Q: The target is a PqqD family protein from Candidatus Methanodesulfokores washburnensis, possibly one domain of it: MMRVKPKLREDHMQDALYIFDEETGYIFELNSTAALIWDMIKEGLSEEEIFKKLREIFGEDDSKIMSDLDNFIRKLLEYHLITKE
The binder is a nanobody, numbered straight along its chain, not by an antibody scheme: DVQLVESGGGLVHPGGSLRLSCAASGRTSSINAMGWFRQAPGKDREFVAAIVLKVSITYYADSVQGRFTISRDNDKNSVYLQMNSLKPEDTAVYYCAALLRPSRLNDPSAYRYWGRGTQVTVSS

Backbone model:
Amino acid sequence: MMRVKPKLREDHMQDALYIFDEETGYIFELNSTAALIWDMIKEGLSEEEIFKKLREIFGEDDSKIMSDLDNFIRKLLEYHLITKE
Amino acid sequence: DVQLVESGGGLVHPGGSLRLSCAASGRTSSINAMGWFRQAPGKDREFVAAIVLKVSITYYADSVQGRFTISRDNDKNSVYLQMNSLKPEDTAVYYCAALLRPSRLNDPSAYRYWGRGTQVTVSS
């Protein structure tokens, strides 16, 4: 189960989401796809549920979608923006 | 391609106020955030405040939180630092800096362009 780090500041500009972590001083820019995944994590969706929704939206092959999703989740974990059990 | 010019420094008594300005020119559309850093004699350059220009996020060092306010003027490519309740410990050369891509706002090594600095002296 994935959970977003508490007390992050978020702000939208056109097709991007900005996330600011006041603890570390890092600012992140998420493109529209990444912002969509971020919102699904905040809603409590599992990685499998997120994969299924991304497949419906983009219609690409499963391996590319899963690879992109896995890479993004790994980055969020690396920067401590999410936790995973 | 970006030039930064600070102004507004000076001498003030403890408890006083100053307003610093930073005018950006050149390829200013590439700037993601602007920050203020300061360096006192014999010390490392330290973070003071930053503002993310596209989304109005502001960030402050603990030592200035509640006393200093960073703001901007979108039409003039200028960033301001209002410094209230000044203390002798605030004495330093203040530098304006520009960050071109999302990164750590409080890390001076992340900033590509720097001004020449303006002296602020708080003397009892």
Every structure and effect discussed here is a structural model's computed prediction, likely but never checked by measurement. Round one is N32D/P102L/L105R. Asn32, in CDR1, only grazes the target's Tyr18. In CDR3, Pro102 rests against target Ile27 and Glu29, while Leu105 sits on target Phe20 and Ile27 and pairs backbone to backbone with target Gly25. If the trio were adopted, would it be worth keeping for binding purposes?

A: No, predicted binding declines with it, so the starting design remains the baseline, the best design so far. None of the three new side chains is placed confidently. One plausible reason is that Arg105 puts a charge where a greasy leucine met Phe20 and Ile27, but the round can't separate the three changes.

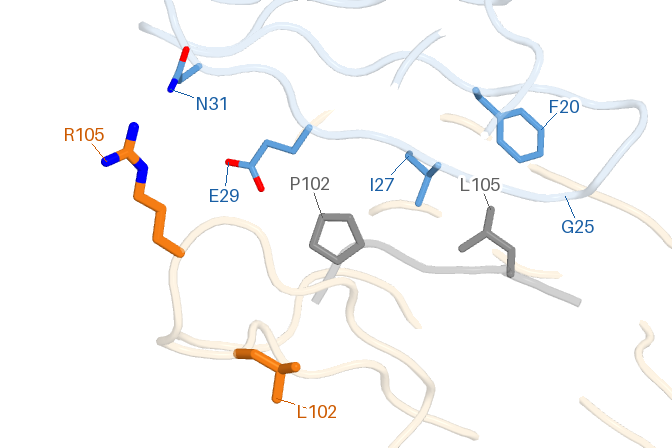
Close-up of L105R and P102L laid onto the earlier design's pose, old side chains gray, new ones orange, and target residues, including Phe20, Gly25, Ile27 and Glu29, blue. Only one of the repeated predictions is pictured each time, with dashes for its possible hydrogen bonds; the text counts only contacts that most of the models share.

Q: Next, V52I/S56R/N106L. Val52, in CDR2, lies against target Ile27. Ser56, also in CDR2, brushes target Arg9, and Asn106, in CDR3, lightly meets target Thr24 and Gly25. Rate the set as positive, negative or null for affinity.

A: Negative, most likely, by the model's reckoning; the baseline stands. The model is unsure where any of the three new residues sits. Arg56 would bring a positive charge towards the target's own Arg9, which may not help, though the blame can't be assigned to one substitution.

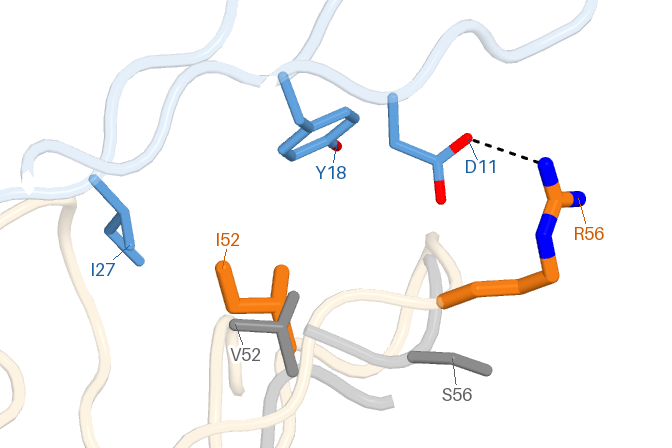
Close-up of V52I and S56R, with target Asp11, Tyr18 and Ile27.

Q: Take position 56 alone: S56A, trimming the serine that brushes target Arg9. Would ordering it give me a better binder than I have now?

A: No, an equivalent binder is predicted, and the baseline doesn't change. Ala56 has no lasting contact with the target. Elsewhere, the binder's Val55 now also reaches target Met13, and its Arg104 side chain hydrogen-bonds to the backbone of target Thr24. Serine was contributing little here, which probably explains why losing its hydroxyl costs so little.

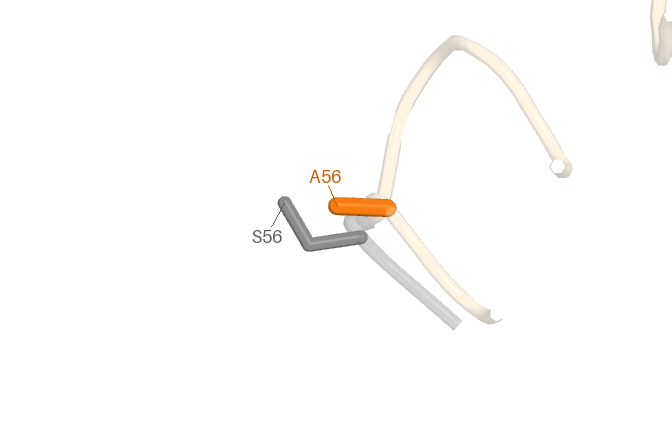
Close-up of S56A, with no target residue close enough to be drawn.

Q: T58R is also in CDR2. Thr58 has slight contact with target Arg9 and Phe20. Does the substitution improve binding, or is it a liability?

A: Neither; it's predicted to be neutral, and the baseline stays put. Arg58 still only skims target Arg9 and no longer meets Phe20, while the binder's Arg104 gains a hydrogen bond to the backbone of Thr24. Two positive charges facing each other offer no obvious attraction, which may be why the longer side chain earns nothing.

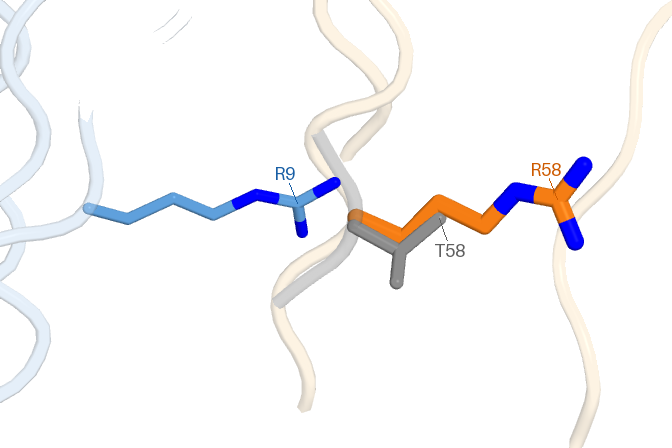
Close-up of T58R, with target Arg9.

Q: Now Y59L, in CDR2. Tyr59 lies against target Phe20, Glu22 and Gly25, and its side chain hydrogen-bonds to the backbone of Glu22. Hypothetically, would this make the binder worse at binding the target or better?

A: Worse, according to the prediction, so the tyrosine stays in the baseline. Leu59 has no reliable position in the model. Leucine is still greasy but has no aromatic ring to set against Phe20, and that is a likely part of the loss.

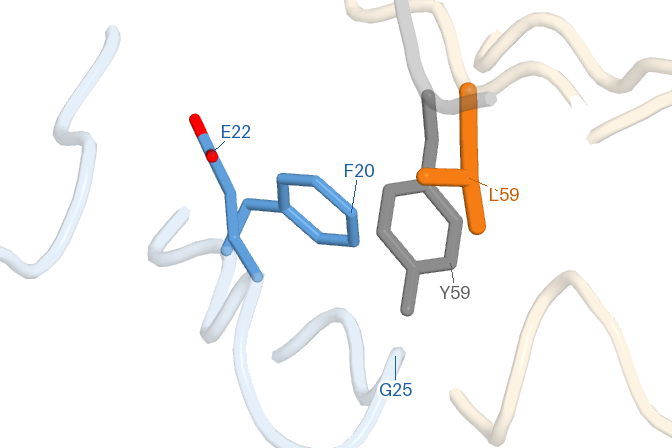
Close-up of Y59L, with target Phe20, Glu22 and Gly25.

Q: V55L makes a small greasy residue slightly larger. Val55, in CDR2, touches target Asp11 and Tyr18. Answer with up, down or flat: how does the variant affect binding?

A: Down, and by a large margin in the predictions; the baseline keeps Val55. The model can't settle Leu55 against the target. Polarity hardly changes, so size is the natural suspect: there may be no room for the extra carbon.

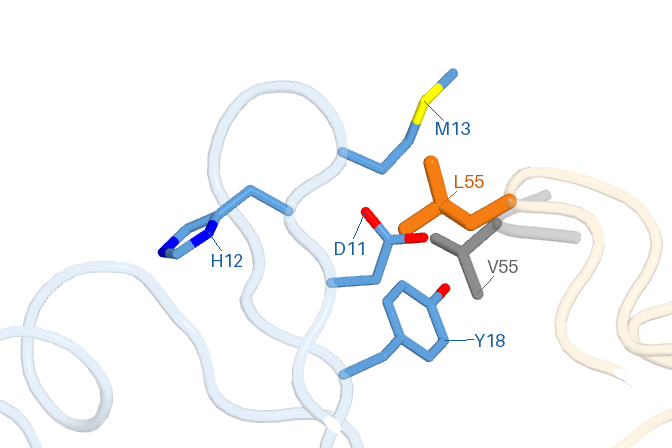
Close-up of V55L laid onto the earlier design's pose, with target Asp11, His12, Met13 and Tyr18.

Q: The next round combines K54R/L100P/S103G. Lys54, in CDR2, just reaches target Met13 and Tyr18. In CDR3, Leu100 has no steady contact with the target, and Ser103 pairs backbone to backbone with target Ile27. If adopted, would the trio be worth keeping for binding purposes?

A: Yes, predicted binding improves with it, and this triple variant becomes the baseline. Arg54 forms a salt bridge with target Asp15 and lies on Tyr18. Pro100 still makes no steady contact, Gly103 keeps the backbone pairing with Ile27, and Val55 now reaches Met13. The new pairing of opposite charges may help, but the three changes arrived together, so the gain can't be credited to any one of them.

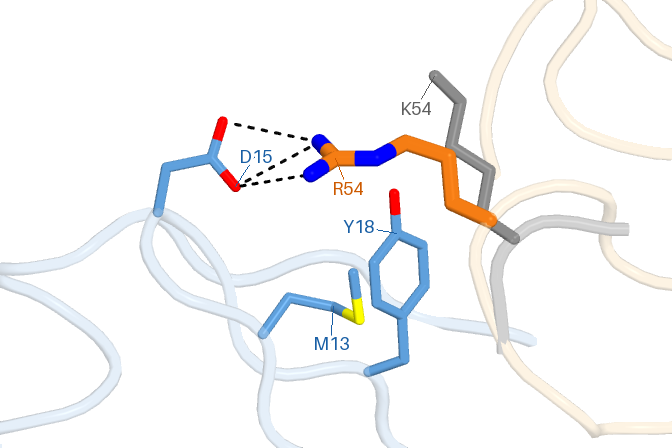
Close-up of K54R, with target Met13, Asp15 and Tyr18.

Q: On that new baseline, N32L. Asn32 now has light contact with target Tyr18, Ile27 and Glu29. Rate it as positive, negative or null for affinity.

A: Positive, most likely, on the model's evidence, so Leu32 joins the baseline. It settles against Tyr18. There are losses too: Val52 leaves Tyr18, Pro102 leaves Ile27, and the salt bridge from Arg54 to Asp15 disappears. A greasy side chain probably suits the face of Tyr18 better than a polar asparagine does.

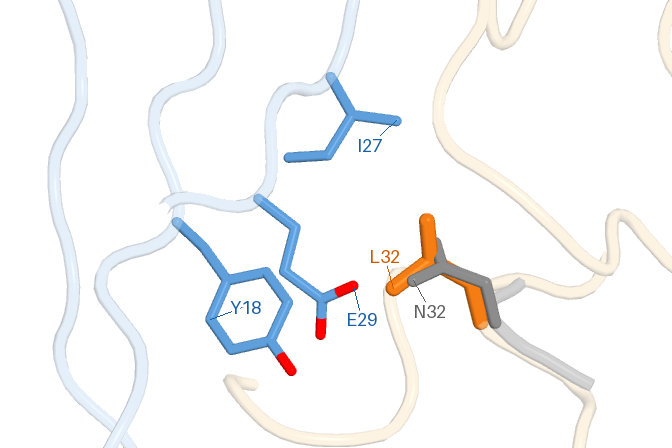
Close-up of N32L, with target Tyr18, Ile27 and Glu29.

Q: L99R, in CDR3. Leu99 barely meets target Ile27. Would ordering this substitution give me a better binder than I have now?

A: Yes, a better binder is predicted, and Arg99 enters the baseline. Oddly, Arg99 itself has no steady contact with the target. Arg54 regains its salt bridge with Asp15 and adds a hydrogen bond to Tyr18, while Thr58 loses a backbone hydrogen bond to Arg9 and Tyr59 loses the one to the backbone of Glu22. With contacts both won and lost, the picture doesn't clearly explain the gain.

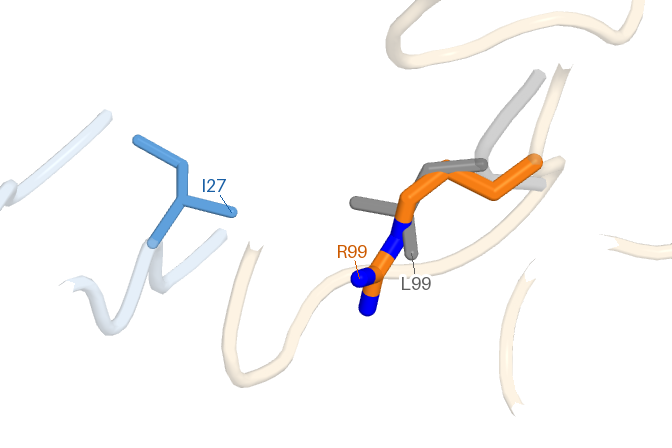
Close-up of L99R, with target Ile27.

Q: P102V, also in CDR3. In the current baseline, Pro102 sits against target Phe28 and Glu29. Does the substitution improve binding, or is it a liability?

A: It's a liability, and a large one as predicted; Pro102 stays in the baseline. Val102 still lies against the target, now on Ile27 and Phe28, but gives up Glu29. That modest shift doesn't account for so big a drop. Proline's stiffness may help hold the loop in shape, though the contacts can't show that.

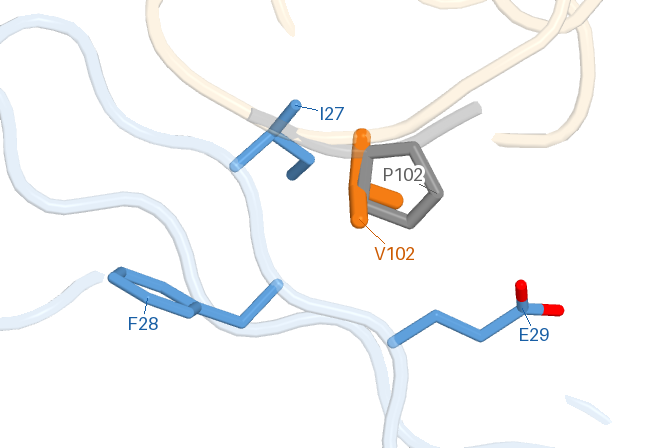
Close-up of P102V, with target Ile27, Phe28 and Glu29.

Q: G103S puts back the serine the starting design had. Gly103 pairs backbone to backbone with target Ile27. Hypothetically, would the change make this binder worse at binding the target or better?

A: Worse, and by a wide margin in the predictions, so the glycine stays. Ser103 can't be placed with confidence. Yet serine made this same backbone pairing in the starting design, so it isn't barred from the spot in principle. The contacts don't say why it fails now; perhaps the altered loop has less room for any side chain.

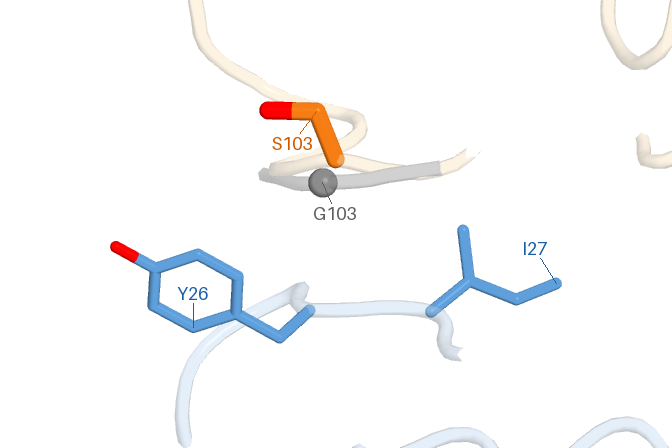
Close-up of G103S, with target Tyr26 and Ile27.

Q: G103I/R104S/L105M changes three neighbours in CDR3. Gly103 has its backbone pairing with target Ile27. Arg104 lies on target Tyr26, and its side chain hydrogen-bonds to the backbone of Thr24. Leu105 covers target Phe20 and Ile27 and pairs through its backbone with Gly25. Up, down or flat: how does the variant affect binding?

A: Down, steeply, as modelled; the baseline is untouched. All three replacements lack a dependable position. Serine is too short to reach as arginine does, which may contribute, but the round can't divide the damage among the three.

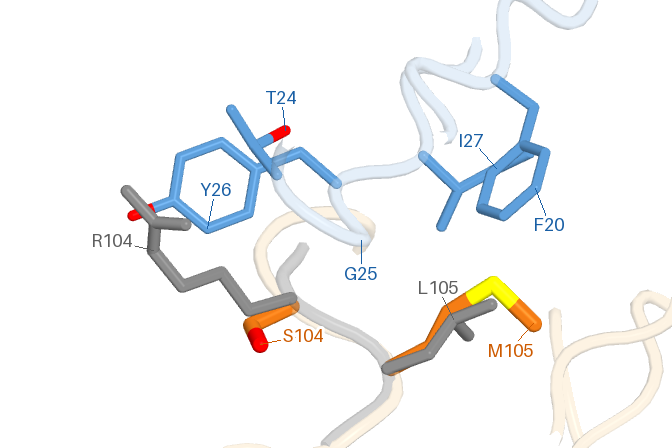
Close-up of L105M and R104S, with target Phe20, Thr24, Gly25, Tyr26 and Ile27.

Q: Back to CDR1 with L32P. Leu32 lies against target Tyr18. If it were adopted, would it be worth keeping for binding purposes?

A: No, predicted binding falls sharply with it, and Leu32 remains in the baseline. The model has no firm placement for Pro32. Proline is greasy as well, so polarity isn't the issue; its rigid ring probably can't cover Tyr18 as leucine's flexible side chain does.

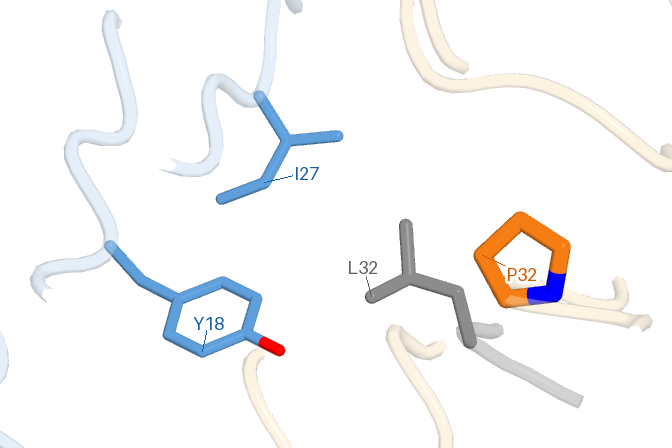
Close-up of L32P, with target Tyr18 and Ile27.

Q: Y59K returns to CDR2. In the current baseline, Tyr59 rests on target Phe20 and Gly25. Rate the substitution as positive, negative or null for affinity.

A: Strongly negative, most likely, going by the model; the baseline keeps its tyrosine. Lys59 still touches Phe20 and Gly25, and the only listed loss is Arg54's contact with Met13. So the count of neighbours hides the problem. As with leucine here, the likely cost is the aromatic ring beside Phe20.

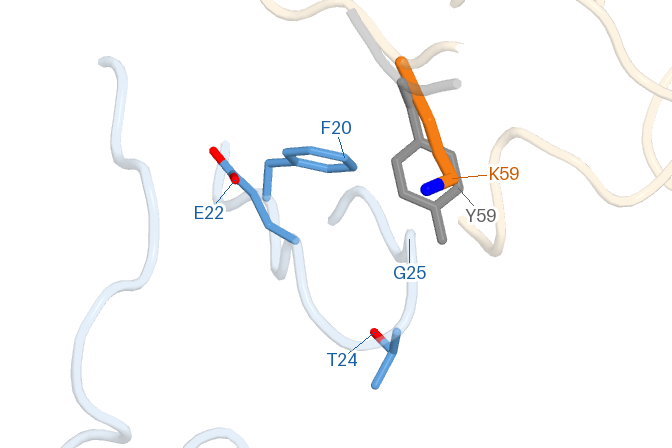
Close-up of Y59K, with target Phe20, Glu22, Thr24 and Gly25.

Q: L32I keeps the same atoms and only moves the branch in the side chain. Leu32 is the residue covering target Tyr18. Would ordering it give me a better binder than I have now?

A: No, a worse binder is predicted, and the baseline holds. Ile32 leaves Tyr18 and only skims Glu29, and Arg54 loses its hydrogen bond to Tyr18. Since size and greasiness match, the side chain's shape is the probable cause.

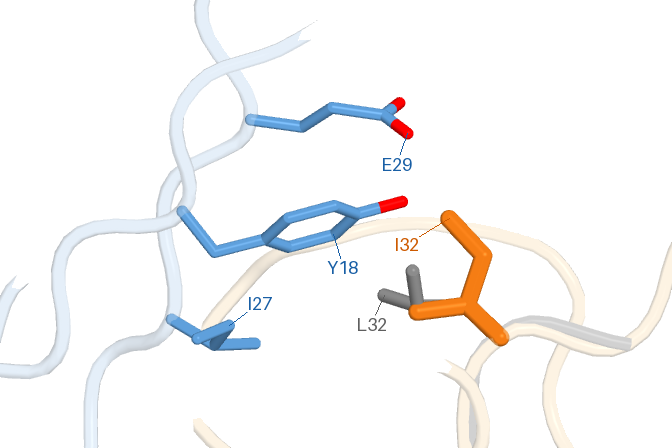
Close-up of L32I, with target Tyr18, Ile27 and Glu29.

Q: I57V/Y59S/G103D spans two loops. In CDR2, Ile57 lies on target Arg9 and Phe20, and Tyr59 on Phe20 and Gly25. In CDR3, Gly103 pairs with the backbone of Ile27. Does the set improve binding, or is it a liability?

A: It's a liability, a heavy one in the predictions, and the baseline stays as it is. None of the three new residues has a trustworthy position. Ser59 removes another aromatic ring from Phe20, which fits the earlier losses at 59, but the shares of Val57 and Asp103 remain unknown.

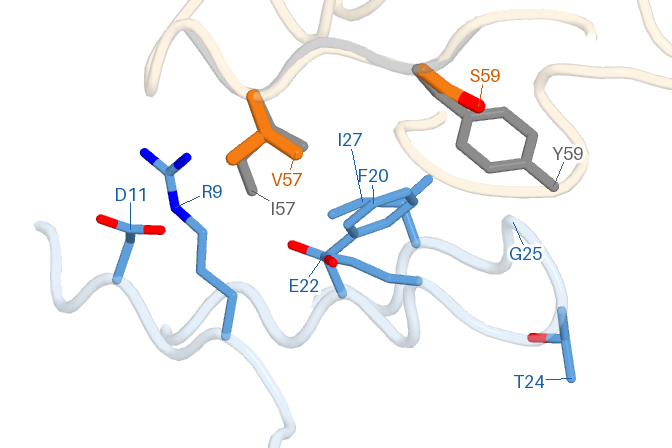
Close-up of I57V and Y59S laid onto the earlier design's pose, with target residues including Arg9, Phe20, Gly25 and Ile27.

Q: L105V shortens the CDR3 leucine that sits on target Phe20 and Ile27 and pairs through its backbone with Gly25. Hypothetically, would this make the binder worse at binding the target or better?

A: Far worse, the model predicts, so Leu105 stays. Val105 isn't confidently positioned. Valine is just as nonpolar but smaller, so it probably fills the space beside Phe20 and Ile27 less well.

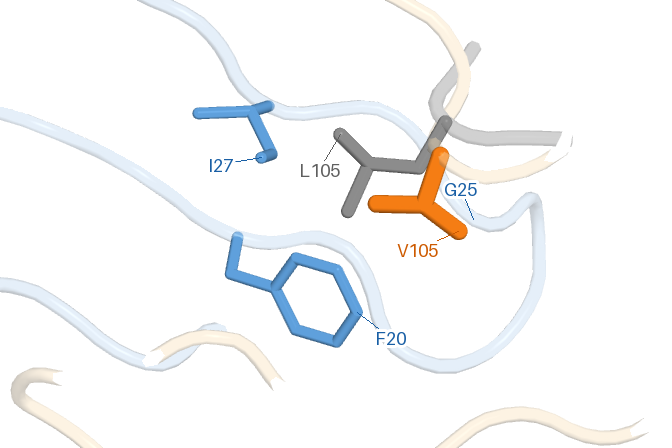
Close-up of L105V, with target Phe20, Gly25 and Ile27.

Q: Which design comes out best overall?

A: The baseline that has stood since L99R. It carries N32L, K54R, L99R, L100P and S103G, and is predicted to bind far better than the starting design, though the model is only moderately confident in its interface. Its sequence is: DVQLVESGGGLVHPGGSLRLSCAASGRTSSILAMGWFRQAPGKDREFVAAIVLRVSITYYADSVQGRFTISRDNDKNSVYLQMNSLKPEDTAVYYCAARPRPGRLNDPSAYRYWGRGTQVTVSS

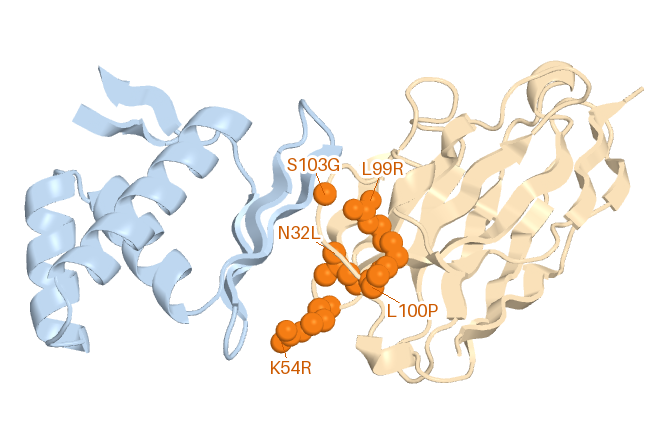
The whole final complex, target pale blue and binder pale orange, with the side chains that differ from the start as orange spheres.

Q: So what does this target want from a binder?

A: The predictions favor greasy side chains of exact size over the target's Phe20, Ile27 and Tyr18. Leucine is preferred at 105, where valine alone does great harm, and at 32, where isoleucine and proline both lose ground. Position 55 wants valine, not leucine. Position 59 wants an aromatic tyrosine: leucine and lysine each fail there alone. Val52 and Ile57 also sit on this greasy surface, but they were changed only in groups, so their own needs are less certain.

Around that core, Arg54 can pair with Asp15 and lie along Tyr18, a sensible use of charge, though it was never tested apart from its partners. Arg104 reaches Tyr26 and Thr24, with the same caveat. In CDR3, keep Pro102, and keep Gly103 in the present loop, where its backbone pairs with Ile27. Arg99 helps without steady contact, for reasons the model leaves open. Positions 56 and 58 look tolerant, so little is to be gained there. What the predictions advise against is trimming, enlarging or reshaping the greasy side chains that already fit, and giving up the tyrosine beside Phe20.